# Refining a nanobody against a Streptomyces XRE family regulator

The target is an XRE family transcriptional regulator from Streptomyces, possibly just one domain of the protein. The binder is a nanobody, and both chains are numbered sequentially, without an antibody numbering scheme.

Target sequence: MRPKYPKHRLVSPDLLKLLMKRTGTGREVSVRDLADIVGVPHQTIGHLTAGTRIDVDGGLAHRIAAAIGVDDAILWIPVQRAGLMLLGAAADDRTTADPQATVA

Starting nanobody: QVQLVESGGGLVQAGGTLKLSCAASGSTSGIVVMAWYRQAPGKQRELVASIILDEIIRYADSVKGRFTISKDNAENTLYLRMNSLKPEDTAVYYCKAISISGRRMYDYWGQGTQVTVSS

The site centres on a greasy helical patch formed by target L15, L18, L19 and I74. Target V11 and I77 lie on one flank, the loop from R22 to G26 on another, and acidic D71 at the edge. The nanobody covers this surface with all three CDRs and some framework residues.

Every structure and outcome here is calculated, and none is measured. Each step is compared with the parent sequence, the best design so far. Changes always refer to the nanobody.

## Step 1: I57L + I98P

This pair is predicted to bind far worse, and no reliable pose emerges. In CDR2, I57 has no lasting contact to lose, whereas I98 in CDR3 rests on target I74. Proline restricts the backbone and removes its NH, so it may distort CDR3, though the changes are not tested separately.

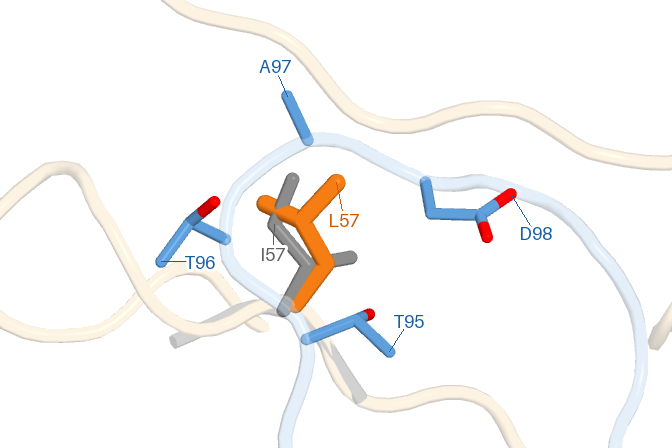
I57L laid onto the parent's pose near target T95 to D98, with the old side chain gray, the new one orange and target residues blue. The close-ups each come from a single predicted structure, whose polar contacts are dashed; the text follows the consensus of the predictions, so the two can differ.

## Step 2: V32I + L53F

Predicted binding is about the same, so the parent stays. In CDR1, I32 keeps target L18 but loses L15. In CDR2, the larger F53 adds L18 to its contacts with target D14 and L15. The pose shifts and binder I56 leaves target S12, so gains and losses may cancel.

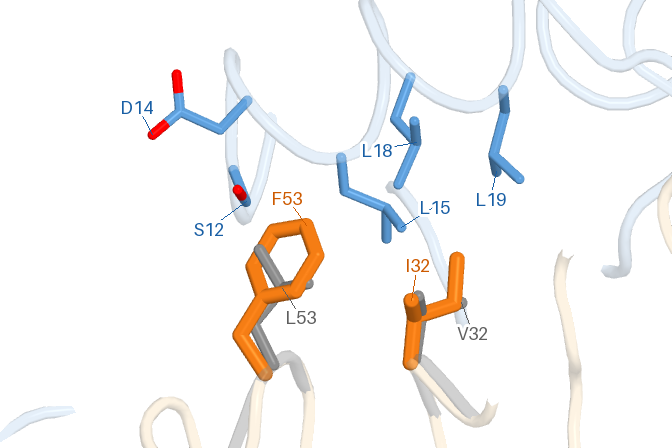
L53F + V32I near target D14, L15 and L18, with the old binder laid onto the new pose.

## Step 3: I98L + I100L + R104M

These CDR3 changes are favored by the calculation and give a new parent. L98 moves from target I74 to L19 and V70, while L100 keeps target L18 and R22 and gives up L19. M104 settles against target G24, which the arginine only grazed. Leucine branches farther from the backbone than isoleucine and may fit this patch better, but no single change can claim the gain.

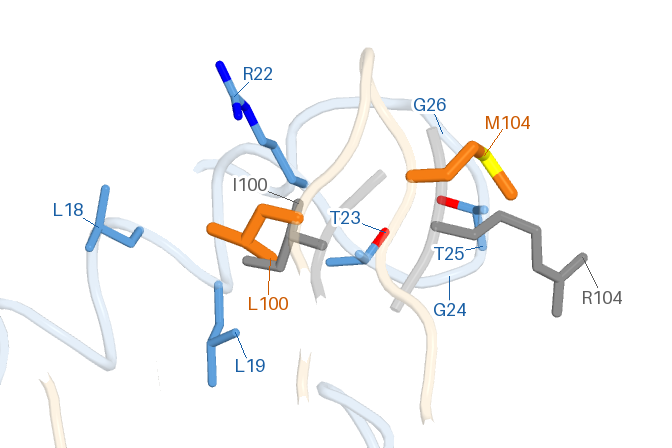
I100L + R104M beside target L18, L19, R22 and G24.

## Step 4: I56Y + R103W + M105L

The variant underperforms badly in silico and has no dependable pose. In the parent, CDR2's I56 touches target V11, R103 lies on target G26, and M105 sits among target L19, G69 and V70. Two new aromatic rings could crowd the interface, but without a pose the cause stays open.

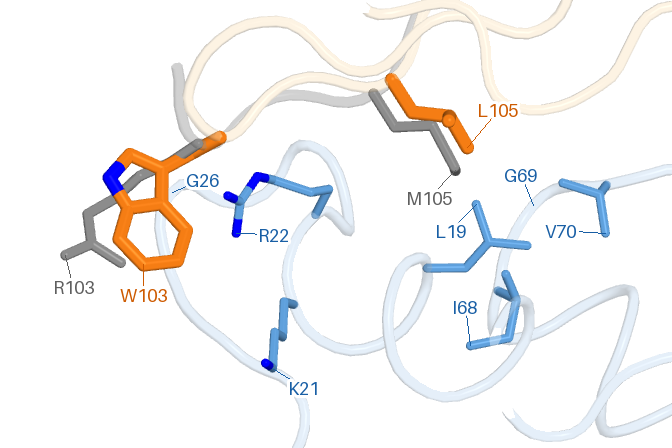
M105L + R103W with target L19, R22, G26 and I68 to V70.

## Step 5: M105H

This single CDR3 change is predicted to bind better and is carried forward. Methionine offers only packing, on target L19, G69 and V70. Histidine keeps L19 and G69, adds T23 and G24, and hydrogen bonds to the target backbone at R22, T23, G24 and I68. Its compact ring can both donate and accept hydrogen bonds, which probably suits a greasy spot rimmed with exposed backbone.

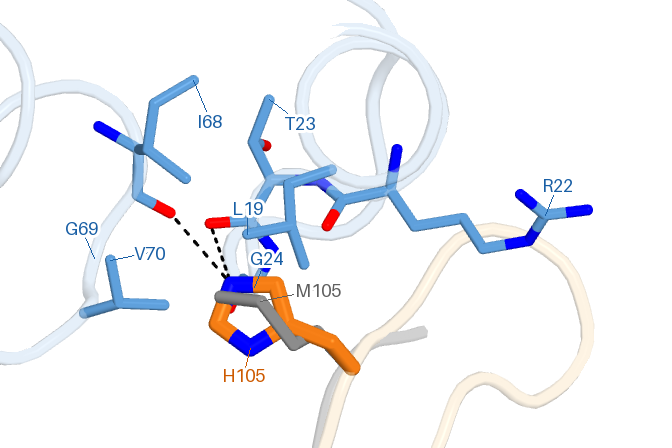
M105H among target L19, R22 to G24 and I68 to V70.

## Step 6: L100D + S101D + H105S

The result is a far poorer predicted binder. D100 keeps target L18 but loses R22, and D101, like the serine, finds no steady partner. S105 replaces histidine's network with a hydrogen bond to the backbone of target L18. As the pose shifts, binder V32, V33 and L53 also lose contacts. Small polar side chains probably cover this patch poorly.

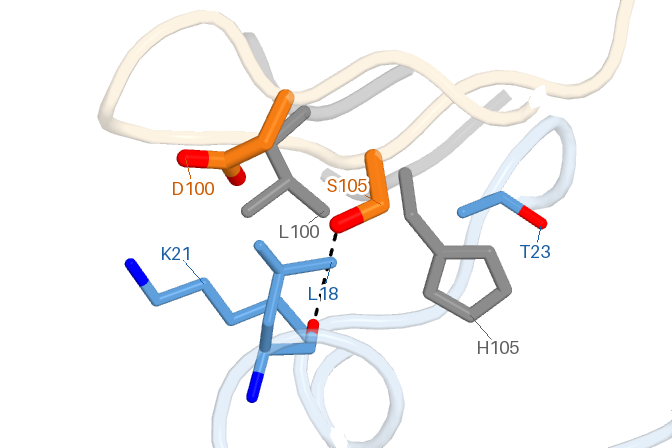
H105S + L100D near target L18, K21 and T23, with the old binder laid onto the new pose.

## Step 7: L98Y + G102R + M104T

The calculation strongly disfavors this set. Y98 leaves target L19 for V70 and I74 and hydrogen bonds to D71. R102 loses the glycine's backbone bond to target R22, and T104 only brushes the loop that methionine lay against. In the shifted pose, H105 loses target I68 and G69. New polar contacts, including a salt bridge from binder K96 to target D71, apparently cannot compensate.

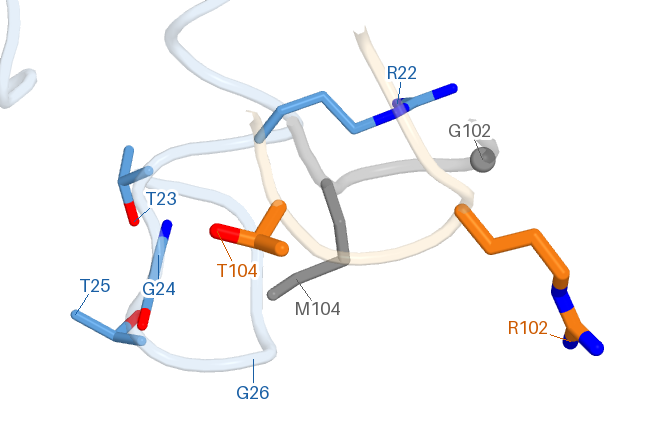
M104T + G102R along target R22 to G26.

## Step 8: R103L

This change is predicted to be harmless but no improvement, and it is not kept. The pose shifts, yet leucine lies on target G26 as arginine did and adds a backbone-to-backbone hydrogen bond with G24. Positive charge seems dispensable at this CDR3 position.

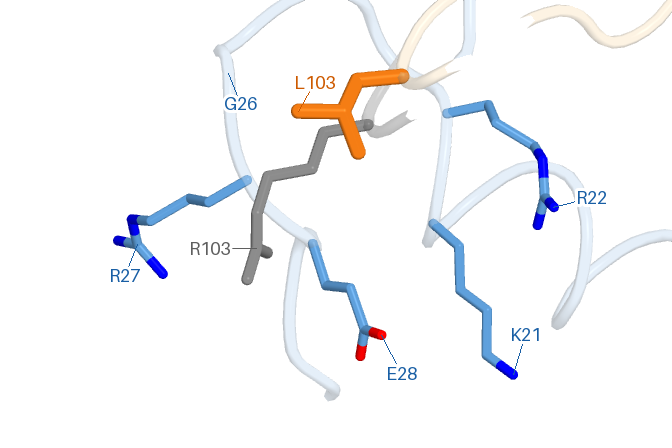
R103L near target K21, R22 and G26 to E28.

## Step 9: H105W

Tryptophan is predicted to be very harmful. It packs against target L19, R22, I68 and V70, but of histidine's backbone hydrogen bonds only the one to R22 survives, and the pose moves. A larger ring with a lone NH donor probably cannot match histidine's fit to the polar rim.

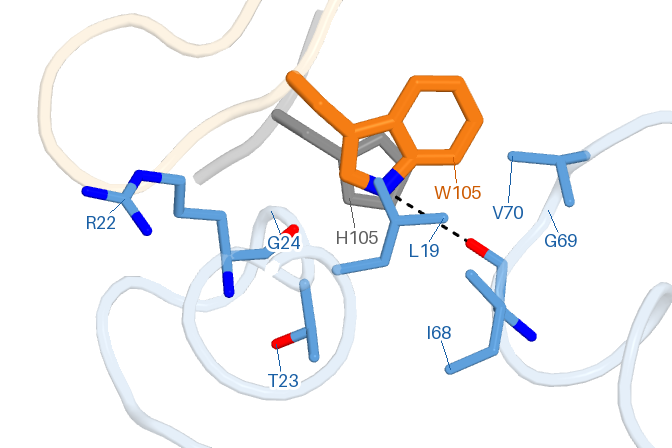
H105W among target L19, R22 to G24 and I68 to V70.

## Step 10: V33I + I56V + L100V

This trio is predicted to bind worse. In CDR1, I33 retains target L15 and I74. The shorter V56 loses target S12 and scarcely reaches V11, while V100 loses target L18. The shifted pose also brings binder E55 near target D14, pairing like charges. Thinner packing and repulsion may both contribute.

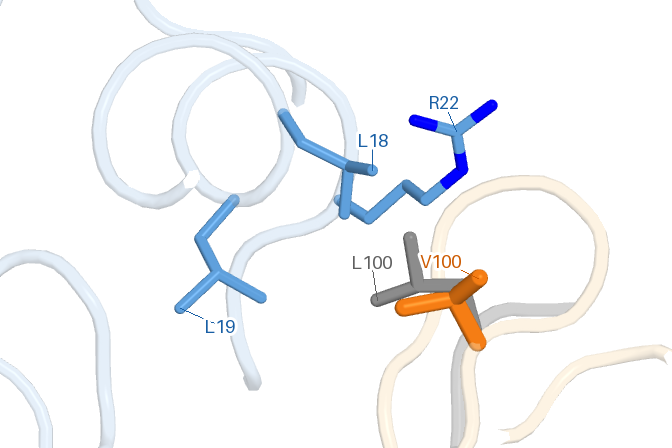
L100V beside target L18, L19 and R22.

## Step 11: R58W + R103H

The pair is heavily disfavored by the calculation. In CDR2, R58 packs on target I77 and hydrogen bonds to the backbone of A73 and W76, whereas W58 holds no steady contact in the altered pose. H103 makes the same contacts as the harmless leucine of step 8, which points toward the tryptophan without proving it responsible.

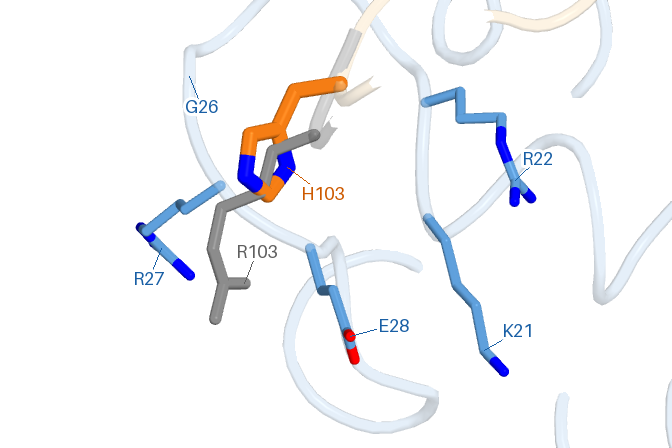
R103H near target K21, R22 and G26 to E28.

## Step 12: L53I + L100M + R103G

This variant is a much poorer predicted binder. I53 preserves contact with target D14 and L15, but M100 trades target L18 and R22 for L19. G103 leaves target G26 and bonds through its backbone to T23, while binder G102 loses its bond to target R22. CDR3 seems to settle into a less favorable position.

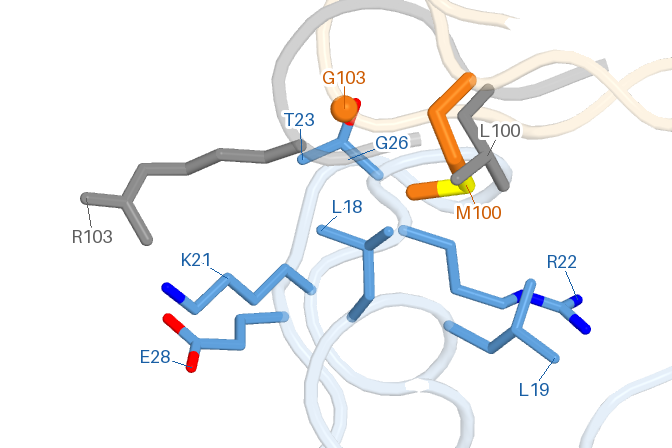
R103G + L100M near target L18, L19, R22, T23 and G26.

## Step 13: V33Y + I57G + R58Y

The calculation rates this set level with the parent, which is retained. Y33 keeps target I74 but loses L15, and G57 just grazes target V11. Y58 stays on target I77 without arginine's hydrogen bonds. The pose shifts, costing binder Y37 and I56 their contacts while L53 and L98 gain packing. An unchanged outcome can hide considerable rearrangement.

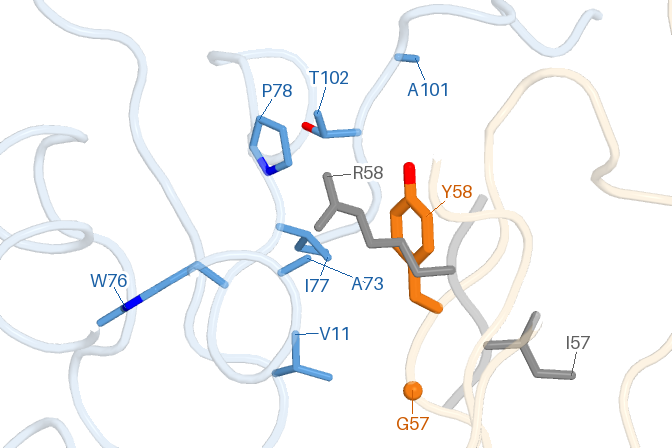
R58Y + I57G near target V11, A73, W76 and I77.

## Step 14: V33L

Leucine underperforms in silico. Valine touches both target L15 and I74, but leucine keeps only I74 as the pose moves. Valine's compact shape may bridge the pair better, although step 13 shows that losing L15 here need not hurt when other changes accompany it.

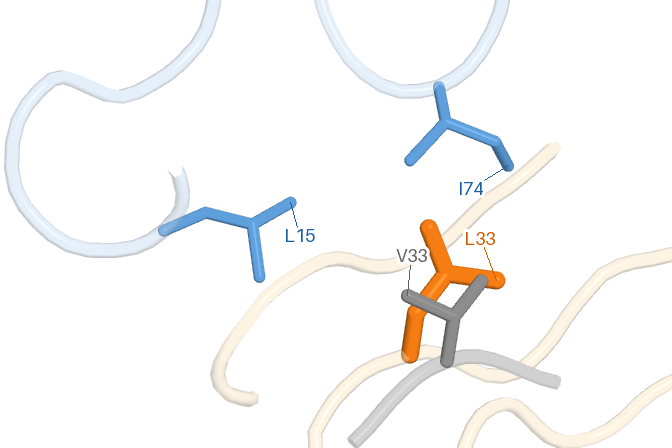
V33L beside target L15 and I74.

## Step 15: S101G + M104D

Together these CDR3 changes outperform in silico and become the parent. Where serine had no steady contact, G101 takes over from G102 the backbone bond to target R22. D104 packs on target G24 and hydrogen bonds to its backbone, giving up T25 and G26. Binder R103 also gains a backbone bond to G24. Glycine's flexibility and aspartate's short hydrogen bond acceptor may help the two loops meet, though their contributions are not separated.

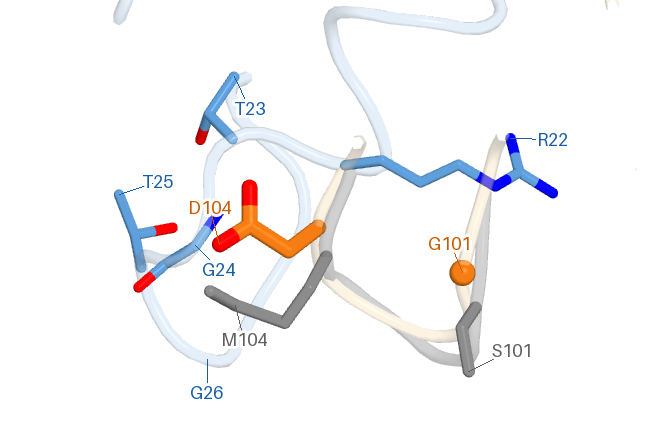
M104D + S101G along target R22 to G26.

## Step 16: R58V

Valine is predicted to be helpful and joins the parent sequence. It keeps arginine's packing on target V11 and I77 while dropping the hydrogen bonds to the backbone of A73 and W76, and the pose adjusts. The contacts alone do not explain the gain. A short, rigid hydrophobic group may simply cost less to seat here than a long, charged one.

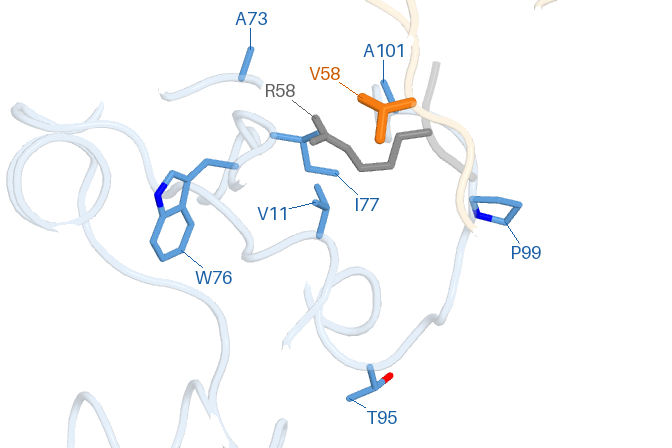
R58V near target V11, A73, W76 and I77.

## Step 17: L98F + G101N

These changes are predicted to bind much worse. F98 adds target V70 and I74 to L19, but N101 loses the backbone bond to target R22. In the new pose, binder V33 leaves target L15 and D104 stops packing on target G24. As with tyrosine in step 7, an aromatic residue at 98 may displace its neighbors, but neither ring is tested alone.

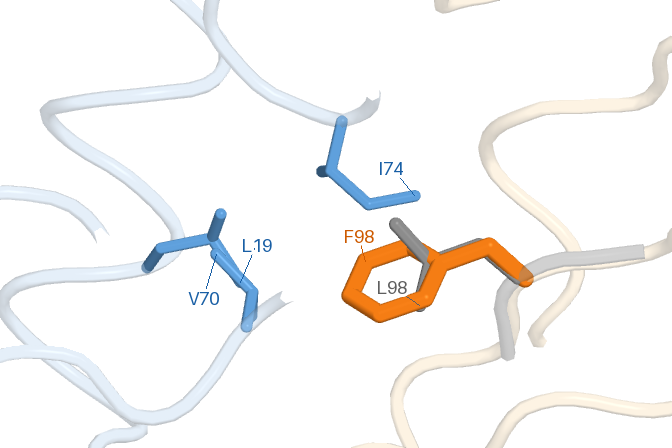
L98F near target L19, V70 and I74, with the old binder laid onto the new pose.

## Step 18: I56L

Leucine is strongly disfavored by the calculation, and no trustworthy pose remains. The parent's I56 rests on target S12, a modest contact that does not explain so large a loss. Isoleucine's particular shape may support CDR2, which would fit the poor predictions for the variants carrying tyrosine or valine here.

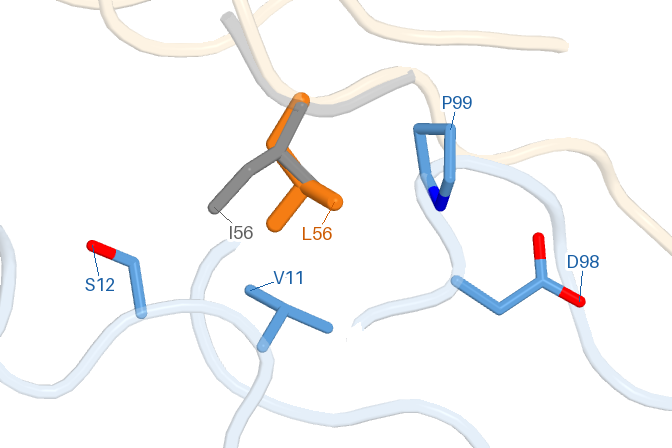
I56L laid onto the parent's pose near target V11, S12, D98 and P99.

## Step 19: V58A + L100E

The combination is predicted to be very harmful. A58 loses target V11 and I77, presumably because it is too short. E100 keeps its packing on target L18 and R22 and forms a salt bridge with R22, while the pose shifts and the backbone bond to R22 returns from G101 to G102. An attractive charge pair does not rescue this variant.

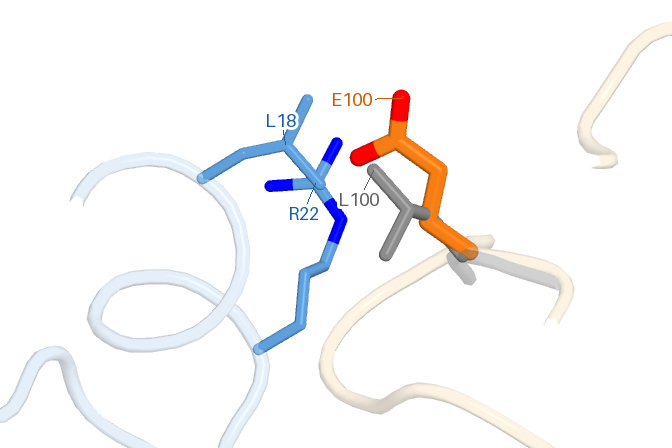
L100E beside target L18 and R22, with the old binder laid onto the new pose.

## The resulting design

The best design comes from step 16 and carries R58V + I98L + I100L + S101G + R104D + M105H. It is predicted to bind far better than the start, with a confidently modelled interface in which binder I57 and Y59 also reach target Q100.

Final nanobody: QVQLVESGGGLVQAGGTLKLSCAASGSTSGIVVMAWYRQAPGKQRELVASIILDEIIVYADSVKGRFTISKDNAENTLYLRMNSLKPEDTAVYYCKALSLGGRDHYDYWGQGTQVTVSS

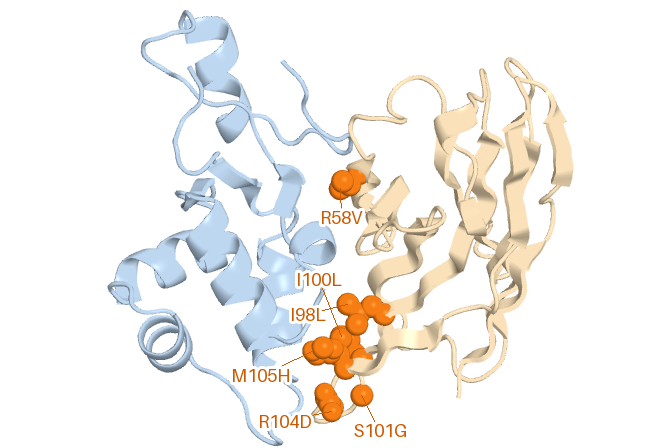
The final complex, with the target pale blue, the binder pale orange and side chains that differ from the start as orange spheres.

## What this target wants

The predictions favor modestly sized aliphatic side chains over the hydrophobic surface. Binder V32, V33, I52 and L53 cover target L15, L98 meets L19, and L100 lies on L18 and R22. On the flank, they favor isoleucine at 56 and valine at 58, the latter against target V11 and I77. Framework Y37 and L47 hold target D71 and A73.

Along the target's R22 to G24 loop, they favor hydrogen bonding, with G101 and D104 as a pair and, most clearly, histidine at 105 linking the backbones of target R22 and I68. Position 103 tolerates leucine.

They disfavor tryptophan at 105 and leucine at 33 or 56. Less certainly, since these come with other changes, they argue against proline or aromatics at 98, replacing L100, and tryptophan or alanine at 58. Added salt bridges and broader packing do not by themselves make a better predicted binder.